Fitting an antibody to a DUF222 protein from Pseudoclavibacter

One glutamate, set in a helix of this target, had the attention of five antibody residues at once. Two loops of the heavy chain gathered around it, while the light chain lay along a nearby stretch rich in arginine. The target was a DUF222 domain-containing protein from Pseudoclavibacter, possibly just one domain of it, and the binder was an antibody Fv.

Target sequence: MSPDIVAARDALHIARLMRAEYLLGVNDAVLTIDDVIRSSRQPARSPLRRIQLRQLLMAQTGTGPKGADLTIERMFDLLELRRPPKRPTIAWLLDERAGGVRLRAFLDARTTSSEPPWPQWPYETTRGKSQ

Starting heavy and light chains: VH: EVQLVQSGAEVKKPGASVKVSCKASGYKSTSGAFYWVRQAPGQGLEWIGEIYTFSGYTNFNEKFKSRATLTVDTSTSTAYLELSSLRSEDTAVYYCARNLPFAYWGQGTLVTVSS VL: DIQMTQSPSSLSASVGDRVTITCKASQNIDEFLAWFQQKPGKAPKGLIYSEDELFSGVPSRFSGSGSGTDFTLTISSLQPEDFATYYCQQDYGLPYTFGQGTKVEIK

Predicted complex (target, then binder):
């Protein structure tokens, strides 16, 4: 096996282990999900960017599949996405072409509120103005 | 409370090896990294490398990569730095730390390399 | 390697003074800058991380600012316990690197 093929396989394995390491840290409450998002911006920790937002949310103790899916749906509603990604990742969240709006929507969607995101939520799927 | 307790001071001759331990207590964690930093007398701080507890993955400052070995015993929450082929310029206080950016520090271990 | 350059190398100040220490990175490190305090014979102690976030238990007289390549640590009103050496550190890229230190002494 060529050295280049061996190095690529080792890099993929290390990347998977790094993601597992950080998700375990969230589950142990040693890290917050915000810590993981921040760390993914460091070049040496770029493999963290492939973590799905669902995995990240569910790593938190007390957040189950329904809670994670609700948070993601709320984020998509805040963004008024016509065709949201099926499995959004930290990379999608941090995409510079979005100018930071995805990260802001994710932070807002995680906030517990007694009020809906807009007056007709959930009966209207977009914030109160058509675009 | 998280504490990092390091092994005692060492005196070594050039060419020898030293192994410094760093025991974490206050919580048991199967994740996160141990970081190693040194400080020569009257000098600044120098990052040696890091090891992740769950995966065993390591990153090194290239300056030390050929001589440094990092290990973790997860059953005792203890990290080890082994530095081989010691020279007089390796005389320093060696620190372990946890959580980036180095939220918790050990008390330091003085390693003196003299003929 | 990302070089971190602090200024000044040392300064003398009195209790109550406003002290400013600067740190310059040789390339853009975004917000990945931390500040540490070290007293003789002791391990460093974290003050600031992510450029302007205080570590737990750090007094509010310490603050950080800057971005990209130019960063500043400010002590708004110097206290007797603040006489120490201060280091900046980048954790953007490997190897992680420290500034050479700034010694703050009693005037």
């Amino acid at each position: 096996m060529s050295p280049d093929i061996v190095a690529a396989r080792d890099a993929l394995h290390i990347a998977r282990l790094m993601r597992a390491e950080y998700l375990l840290g969230v589950n142990d409450a040693v890290l917050t999900i915000d810590d993981v998002i921040r760390s993914s911006r460091q070049p040496a920790r770029s493999p963290l960017r492939r973590i799905q937002l669902r995995q990240l949310l569910m790593a938190q103790t007390g957040t189950g599949p329904k809670g994670a899916d609700l948070t993601i749906e709320r984020m998509f509603d805040l963004l008024e996405l016509r065709r949201p990604p099926k499995r959004p990742t930290i990379a999608w969240l941090l995409d510079e072409r979005a100018g930071g709006v995805r990260l802001r929507a994710f932070l807002d969607a995680r906030t517990t509120s007694s009020e809906p995101p807009w007056p007709q939520w959930p009966y209207e799927t977009t914030r109160g103005k058509s675009q | 409370e998280v504490q990092l307790v390091q092994s005692g001071a060492e005196v070594k001759k050039p060419g020898a090896s030293v192994k410094v331990s760093c025991k974490a207590s206050g919580y048991k964690s199967t994740s996160g990294a141990f970081y190693w930093v040194r400080q020569a007398p009257g000098q600044g701080l120098e990052w040696i490398g890091e090891i992740y507890t769950f995966s065993g993955y390591t990153n090194f400052n290239e300056k030390f990569k050929s001589r440094a070995t990092l290990t973790v015993d997860t059953s005792t929450s203890t990290a080890y730095l082994e530095l081989s082929s010691l020279r007089s310029e390796d005389t320093a206080v060696y620190y372990c730390a946890r959580n980036l950016p180095f939220a918790y520090w050990g008390q330091g271990t003085l390693v003196t390399v003299s003929s | 390697d990302i070089q971190m350059t602090q200024s000044p190398s040392s300064l003398s100040a009195s209790v109550g003074d406003r002290v400013t220490i600067t740190c310059k990175a040789s390339q853009n490190i975004d917000e990945f800058l931390a500040w540490f305090q070290q007293k003789p014979g002791k391990a460093p102690k974290g003050l600031i991380y992510s450029e302007d976030e205080l570590f737990s238990g750090v007094p509010s007289r310490f603050s950080g600012s800057g971005s990209g390549t130019d960063f500043t640590l400010t002590i708004s009103s110097l206290q007797p316990e603040d006489f120490a050496t201060y280091y900046c550190q980048q954790d953007y890229g490997l190897p992680y690197t420290f500034g050479q230190g700034t010694k703050v002494e009693i005037k």

Every structure and binding outcome described here is a computational prediction from models of the complex, and none was measured. Residues are numbered sequentially along each chain, without a standard antibody scheme. Binder residues are labelled heavy or light.

The glutamate was target E21. In the starting design, heavy S31, Y52 and F54 packed against it, and heavy G32, F54 and S55 hydrogen bonded to it. Three target arginines had acidic partners: R45 paired with heavy E50, R38 with light D91, and R41 with light D30 and E31. A script chose the changes, and each mutant was built on and compared with the best design so far, called the template.

The first mutant changed F to Y at light position 32, and the modelled interface deteriorated sharply. The phenylalanine, in the first light loop, had packed against target R38, R41 and Q42. With tyrosine, the model could not place the antibody with confidence, so there were no new contacts to inspect. Tyrosine adds only a hydroxyl, which suggests that the ring sat in a spot with little room for an extra polar group.

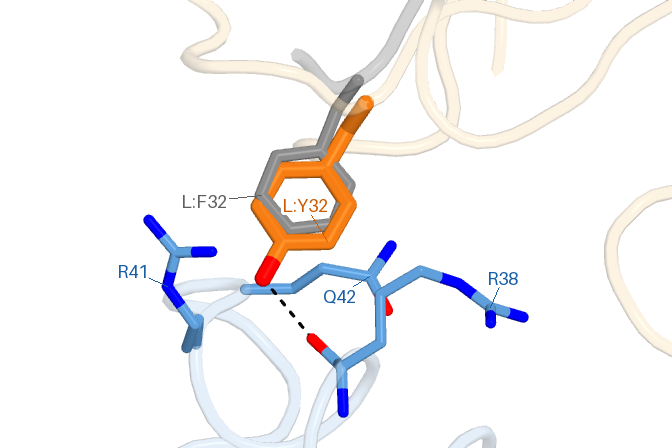
F to Y at light 32 beside target R38, R41 and Q42, with the old side chain in gray, the new one in orange and the target's residues in blue. Each close-up shows one of several predicted models, with close polar atoms joined by dashes; only those that persist from model to model count as bonds in the text.

Changing L to M at heavy position 100 left the prediction about level. In the third heavy loop, the leucine had only grazed target Q42 and R45. The more flexible methionine packed against target L31, and heavy S29 picked up packing and a hydrogen bond with target D28. These additions brought no clear advantage, and the template kept its leucine.

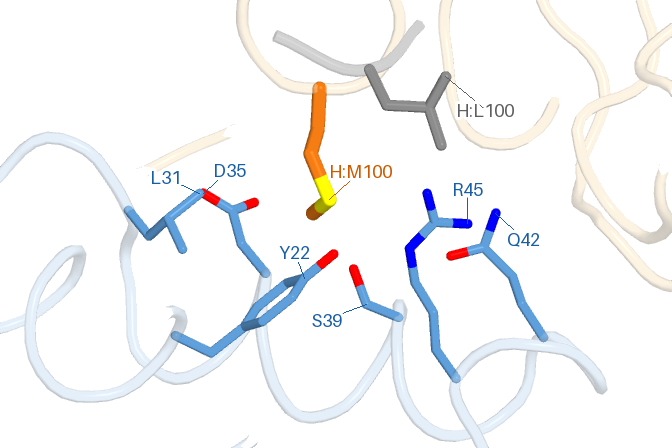
L to M at heavy 100, with target Y22, L31, D35, S39, Q42 and R45.

T to A at heavy position 53 also made no real difference in the model. The threonine, in the second heavy loop, had been in marginal contact with target E21, and the alanine made a backbone hydrogen bond to it. Such a bond needs no particular side chain, so the threonine's hydroxyl was probably contributing little. The change was not kept.

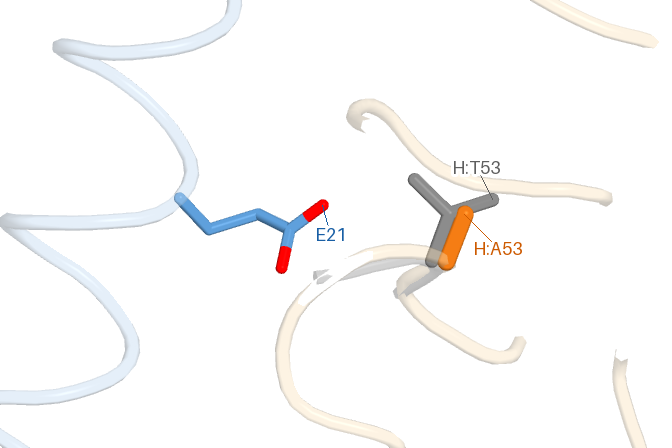
T to A at heavy 53 near target E21, with the old binder laid onto the new pose.

The next mutant combined Y to F at heavy position 52, F to E at light position 32 and Y to H at light position 96, and it came out far behind in the prediction. Heavy Y52 had packed on target E21 and Y22 and hydrogen bonded to Y22 and R45. Light Y96 had also bonded to R45, and light F32 had rested on R38, R41 and Q42. No reliable pose emerged. Losing the ring at light 32 was a plausible cause, given that position's sensitivity, but the three changes could not be separated.

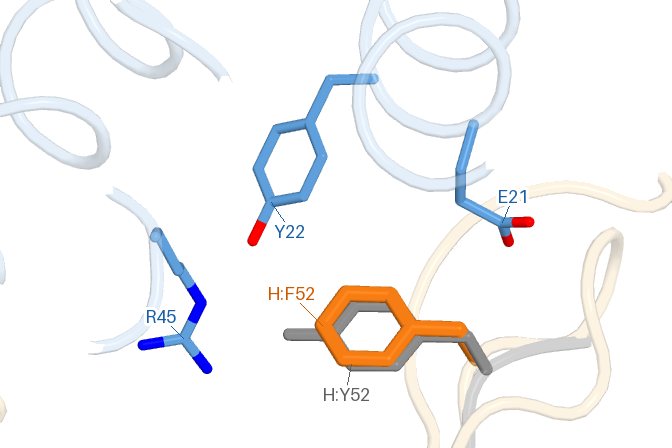
Y to F at heavy 52, with target E21, Y22 and R45.

With Y to Q at heavy position 52, the antibody was about as likely to bind as the template, by the model. Glutamine kept the packing on target E21 but lost the contacts with Y22 and R45, including both hydrogen bonds. Those bonds were apparently worth less than they looked. The template stayed as it was.

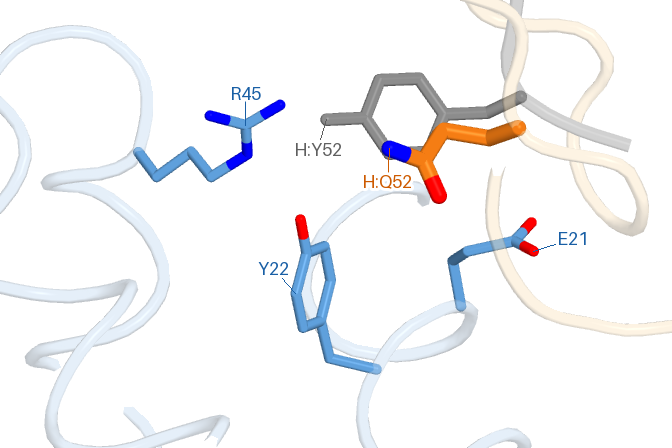
Y to Q at heavy 52, with target E21, Y22 and R45.

N to I at heavy position 99 produced neither a predicted gain nor a loss. The asparagine, in the third heavy loop, had scarcely reached target V30, and isoleucine made no lasting contact with the target. A hydrophobic side chain seemed to have nothing to work with here, and it was dropped.

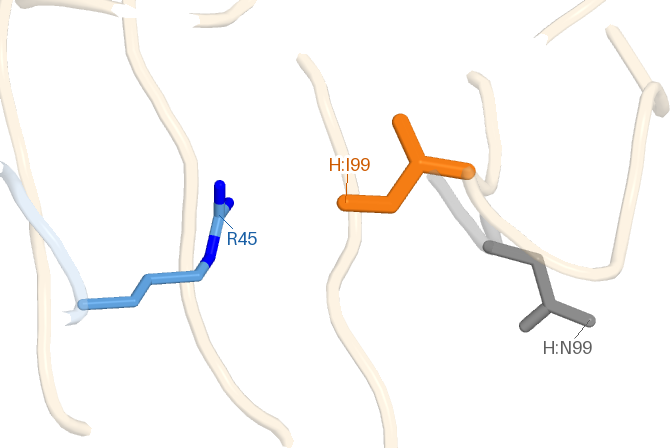
N to I at heavy 99 with target R45, the old binder laid onto the new pose.

The modelled interface held steady after Y to W at heavy position 57. The tyrosine, in the second heavy loop, had packed on target I14. The larger tryptophan covered both I14 and M18, and the contacts between heavy S29 and target D28 appeared again. An aromatic ring suits these greasy helix residues, but the extra coverage did not earn it a place in the template.

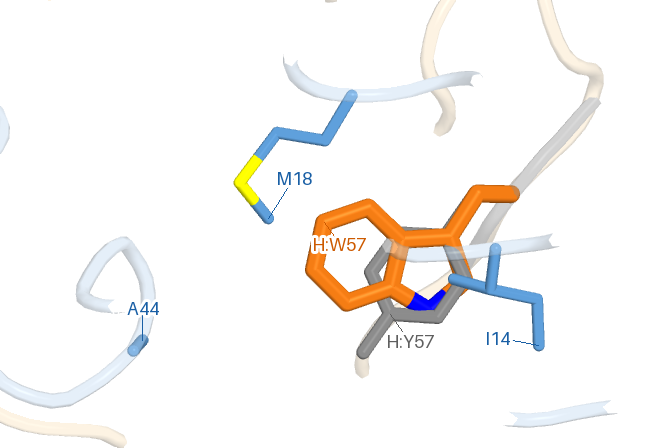
Y to W at heavy 57 with target I14, M18 and A44, the old binder laid onto the new pose.

Y to F at heavy position 52, now made alone, gave a predicted gain. Without the hydroxyl, the hydrogen bonds to target Y22 and R45 were gone, and the ring packed against E21, Y22 and R45 together. Heavy S29 also bonded to target D28. Since glutamine had matched tyrosine and phenylalanine beat it, the site seemed to tolerate polar groups while preferring a plain ring. The result also pointed to the light chain changes as the likelier trouble in the earlier triple mutant. This mutant became the template.

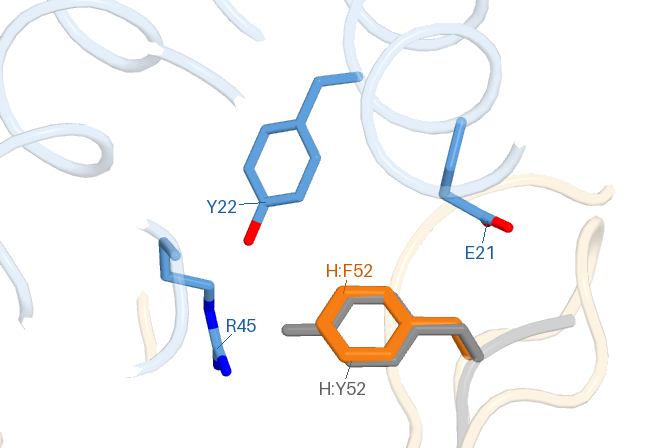
Y to F at heavy 52 with target E21, Y22 and R45, the old binder laid onto the new pose.

G to R at heavy position 32 caused a large predicted loss. The glycine, in the first heavy loop, had made a backbone hydrogen bond to target E21. Arginine might have paired with that glutamate, but it lost the bond and packed on target L31. Heavy K28 gained packing on target D28 and heavy T53 a backbone bond to E21, while heavy S29 lost its bond to D28 and light D91 lost its salt bridge with R38. The bulky side chain probably shifted the fit across both chains, and glycine stayed.

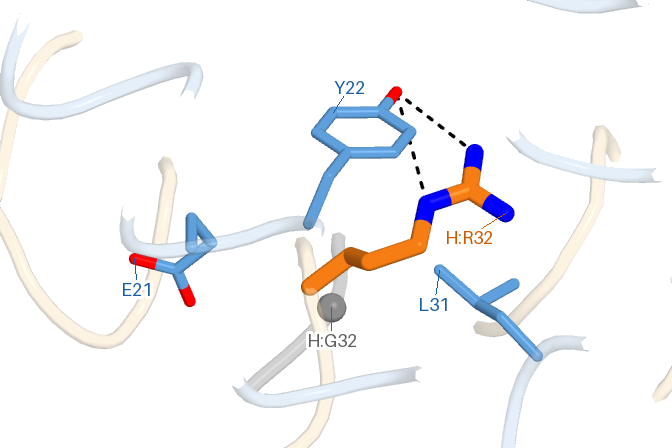
G to R at heavy 32, with target E21, Y22 and L31.

After Y to D at light position 92, the antibody was much less likely to bind, by the model. The tyrosine, in the third light loop, had packed on target P43, and the mutant had no trustworthy pose. Aromatic rings often stack well against proline, and a short, charged aspartate presumably could not supply that surface.

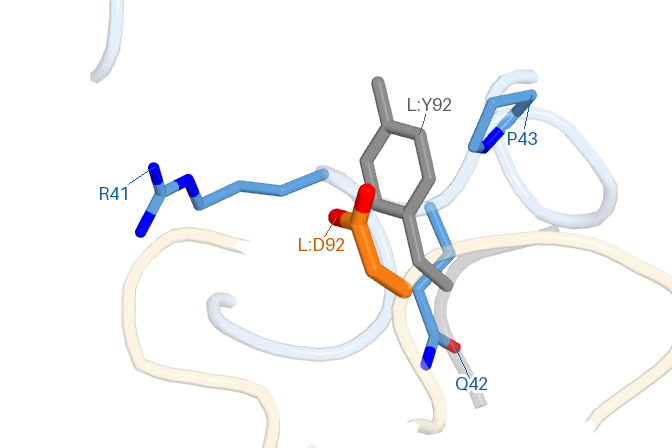
Y to D at light 92, with target R41, Q42 and P43.

Another mutant joined S to D at heavy position 29, F to L at light position 32 and Y to R at light position 92, and it fell far behind in the prediction. Heavy S29 had bonded to target D28 and packed on V30, while the two light chain rings had covered R38, R41, Q42 and P43. Again the model found no convincing arrangement. An aspartate could have repelled target D28, and both rings were gone, but the blame could not be assigned to any one change.

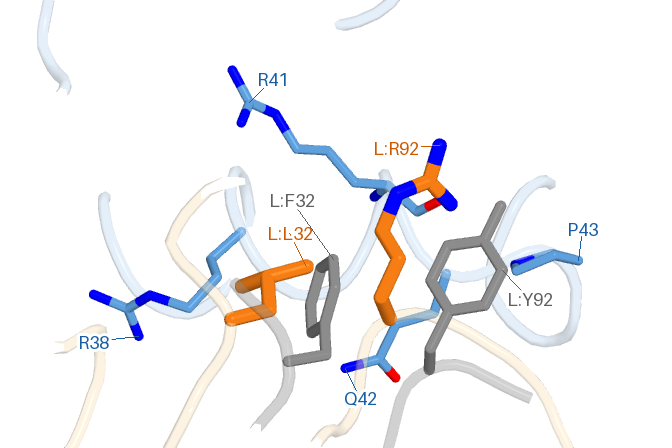
F to L at light 32 and Y to R at light 92, with target R38, R41, Q42 and P43.

S to D at light position 50 came out even with the template in the prediction. The serine, in the second light loop, had hydrogen bonded to target R38, and aspartate packed against that arginine and formed a salt bridge. R38 already had light D91 as a partner, so a second acid may have had little to add. The serine was retained.

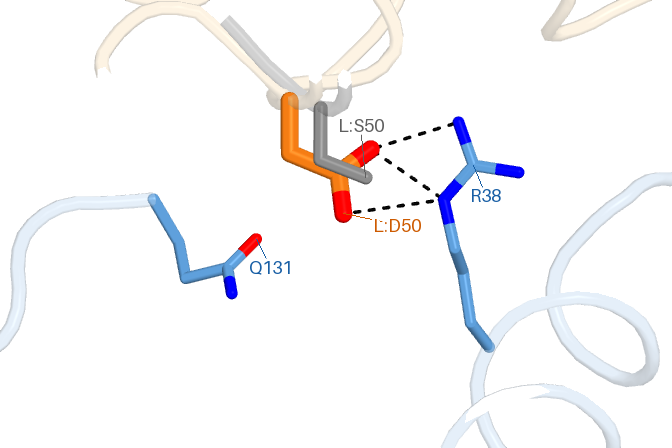
S to D at light 50, with target R38 and Q131.

The modelled interface improved with E to D at light position 31. Both residues formed a salt bridge from the first light loop to target R41. Elsewhere, heavy T53 gained a backbone bond to target E21, and heavy S29 lost its bond to D28. The shorter aspartate may have held the arginine with less freedom of movement, though the contacts alone did not explain the gain. The change joined the template.

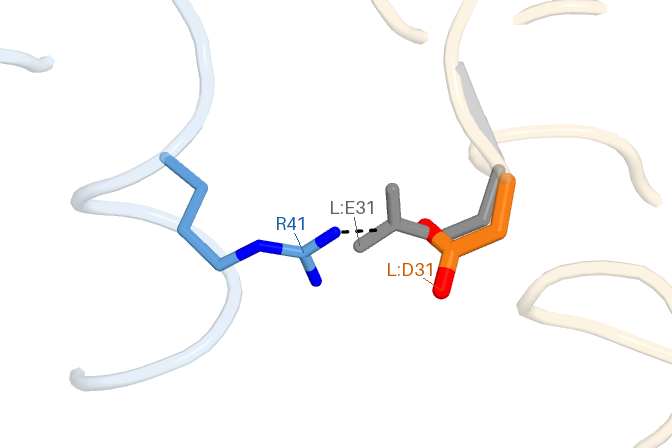
E to D at light 31 with target R41, the old binder laid onto the new pose.

A mutant with L to E at heavy position 100, P to F at heavy position 101 and Y to W at light position 96 came out ahead in the prediction. Heavy L100 had lacked any stable contact in this template, whereas glutamate hydrogen bonded to target Y22 and S39 and packed on Y22. Heavy P101 had only brushed target R38, whereas phenylalanine packed on D35 and R38. At light 96, a hydrogen bond to target R45 gave way to packing by the broad tryptophan ring, and heavy S29 regained its contacts with D28. The third heavy loop now engaged the target, a plausible source of the gain, although no change was tested alone. All three were kept.

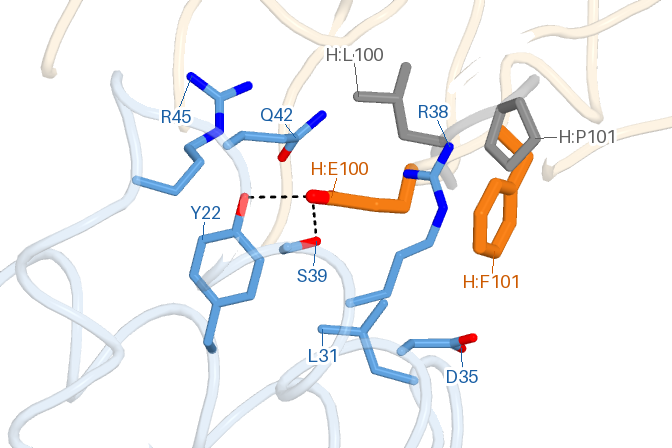
L to E at heavy 100 and P to F at heavy 101, with target Y22, L31, D35, R38, S39, Q42 and R45.

That mutant was the best design overall, with a confidently modelled interface and a large predicted gain over the start. It carried heavy F52, E100 and F101, and light D31 and W96.

Final heavy and light chains: VH: EVQLVQSGAEVKKPGASVKVSCKASGYKSTSGAFYWVRQAPGQGLEWIGEIFTFSGYTNFNEKFKSRATLTVDTSTSTAYLELSSLRSEDTAVYYCARNEFFAYWGQGTLVTVSS VL: DIQMTQSPSSLSASVGDRVTITCKASQNIDDFLAWFQQKPGKAPKGLIYSEDELFSGVPSRFSGSGSGTDFTLTISSLQPEDFATYYCQQDYGLPWTFGQGTKVEIK

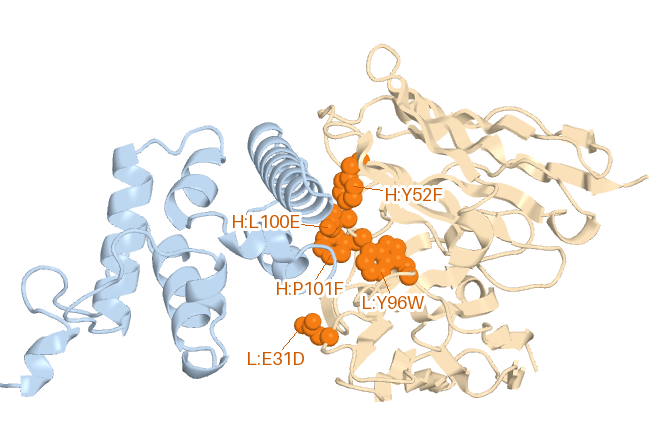
The whole final complex, with the target in pale blue, the binder in pale orange and the side chains that differ from the start as orange spheres.

For this target, the predictions favored a close fit around E21, with glycine at heavy 32, phenylalanine at heavy 52, and hydrogen bonds from heavy 53 to 55. They favored acids facing the arginines: heavy E50 for R45, light D91 for R38, and light D30 and D31 for R41. Rings mattered alongside the charges, above all light F32 against R38, R41 and Q42 and light Y92 against P43. Heavy E100, heavy F101 and light W96 were favored as a set. The changes to avoid were a bulky residue such as arginine at heavy 32, even an added hydroxyl at light 32, and the exchange of light Y92 for a charged side chain. Extra contacts from heavy 57 or light 50 brought no predicted benefit.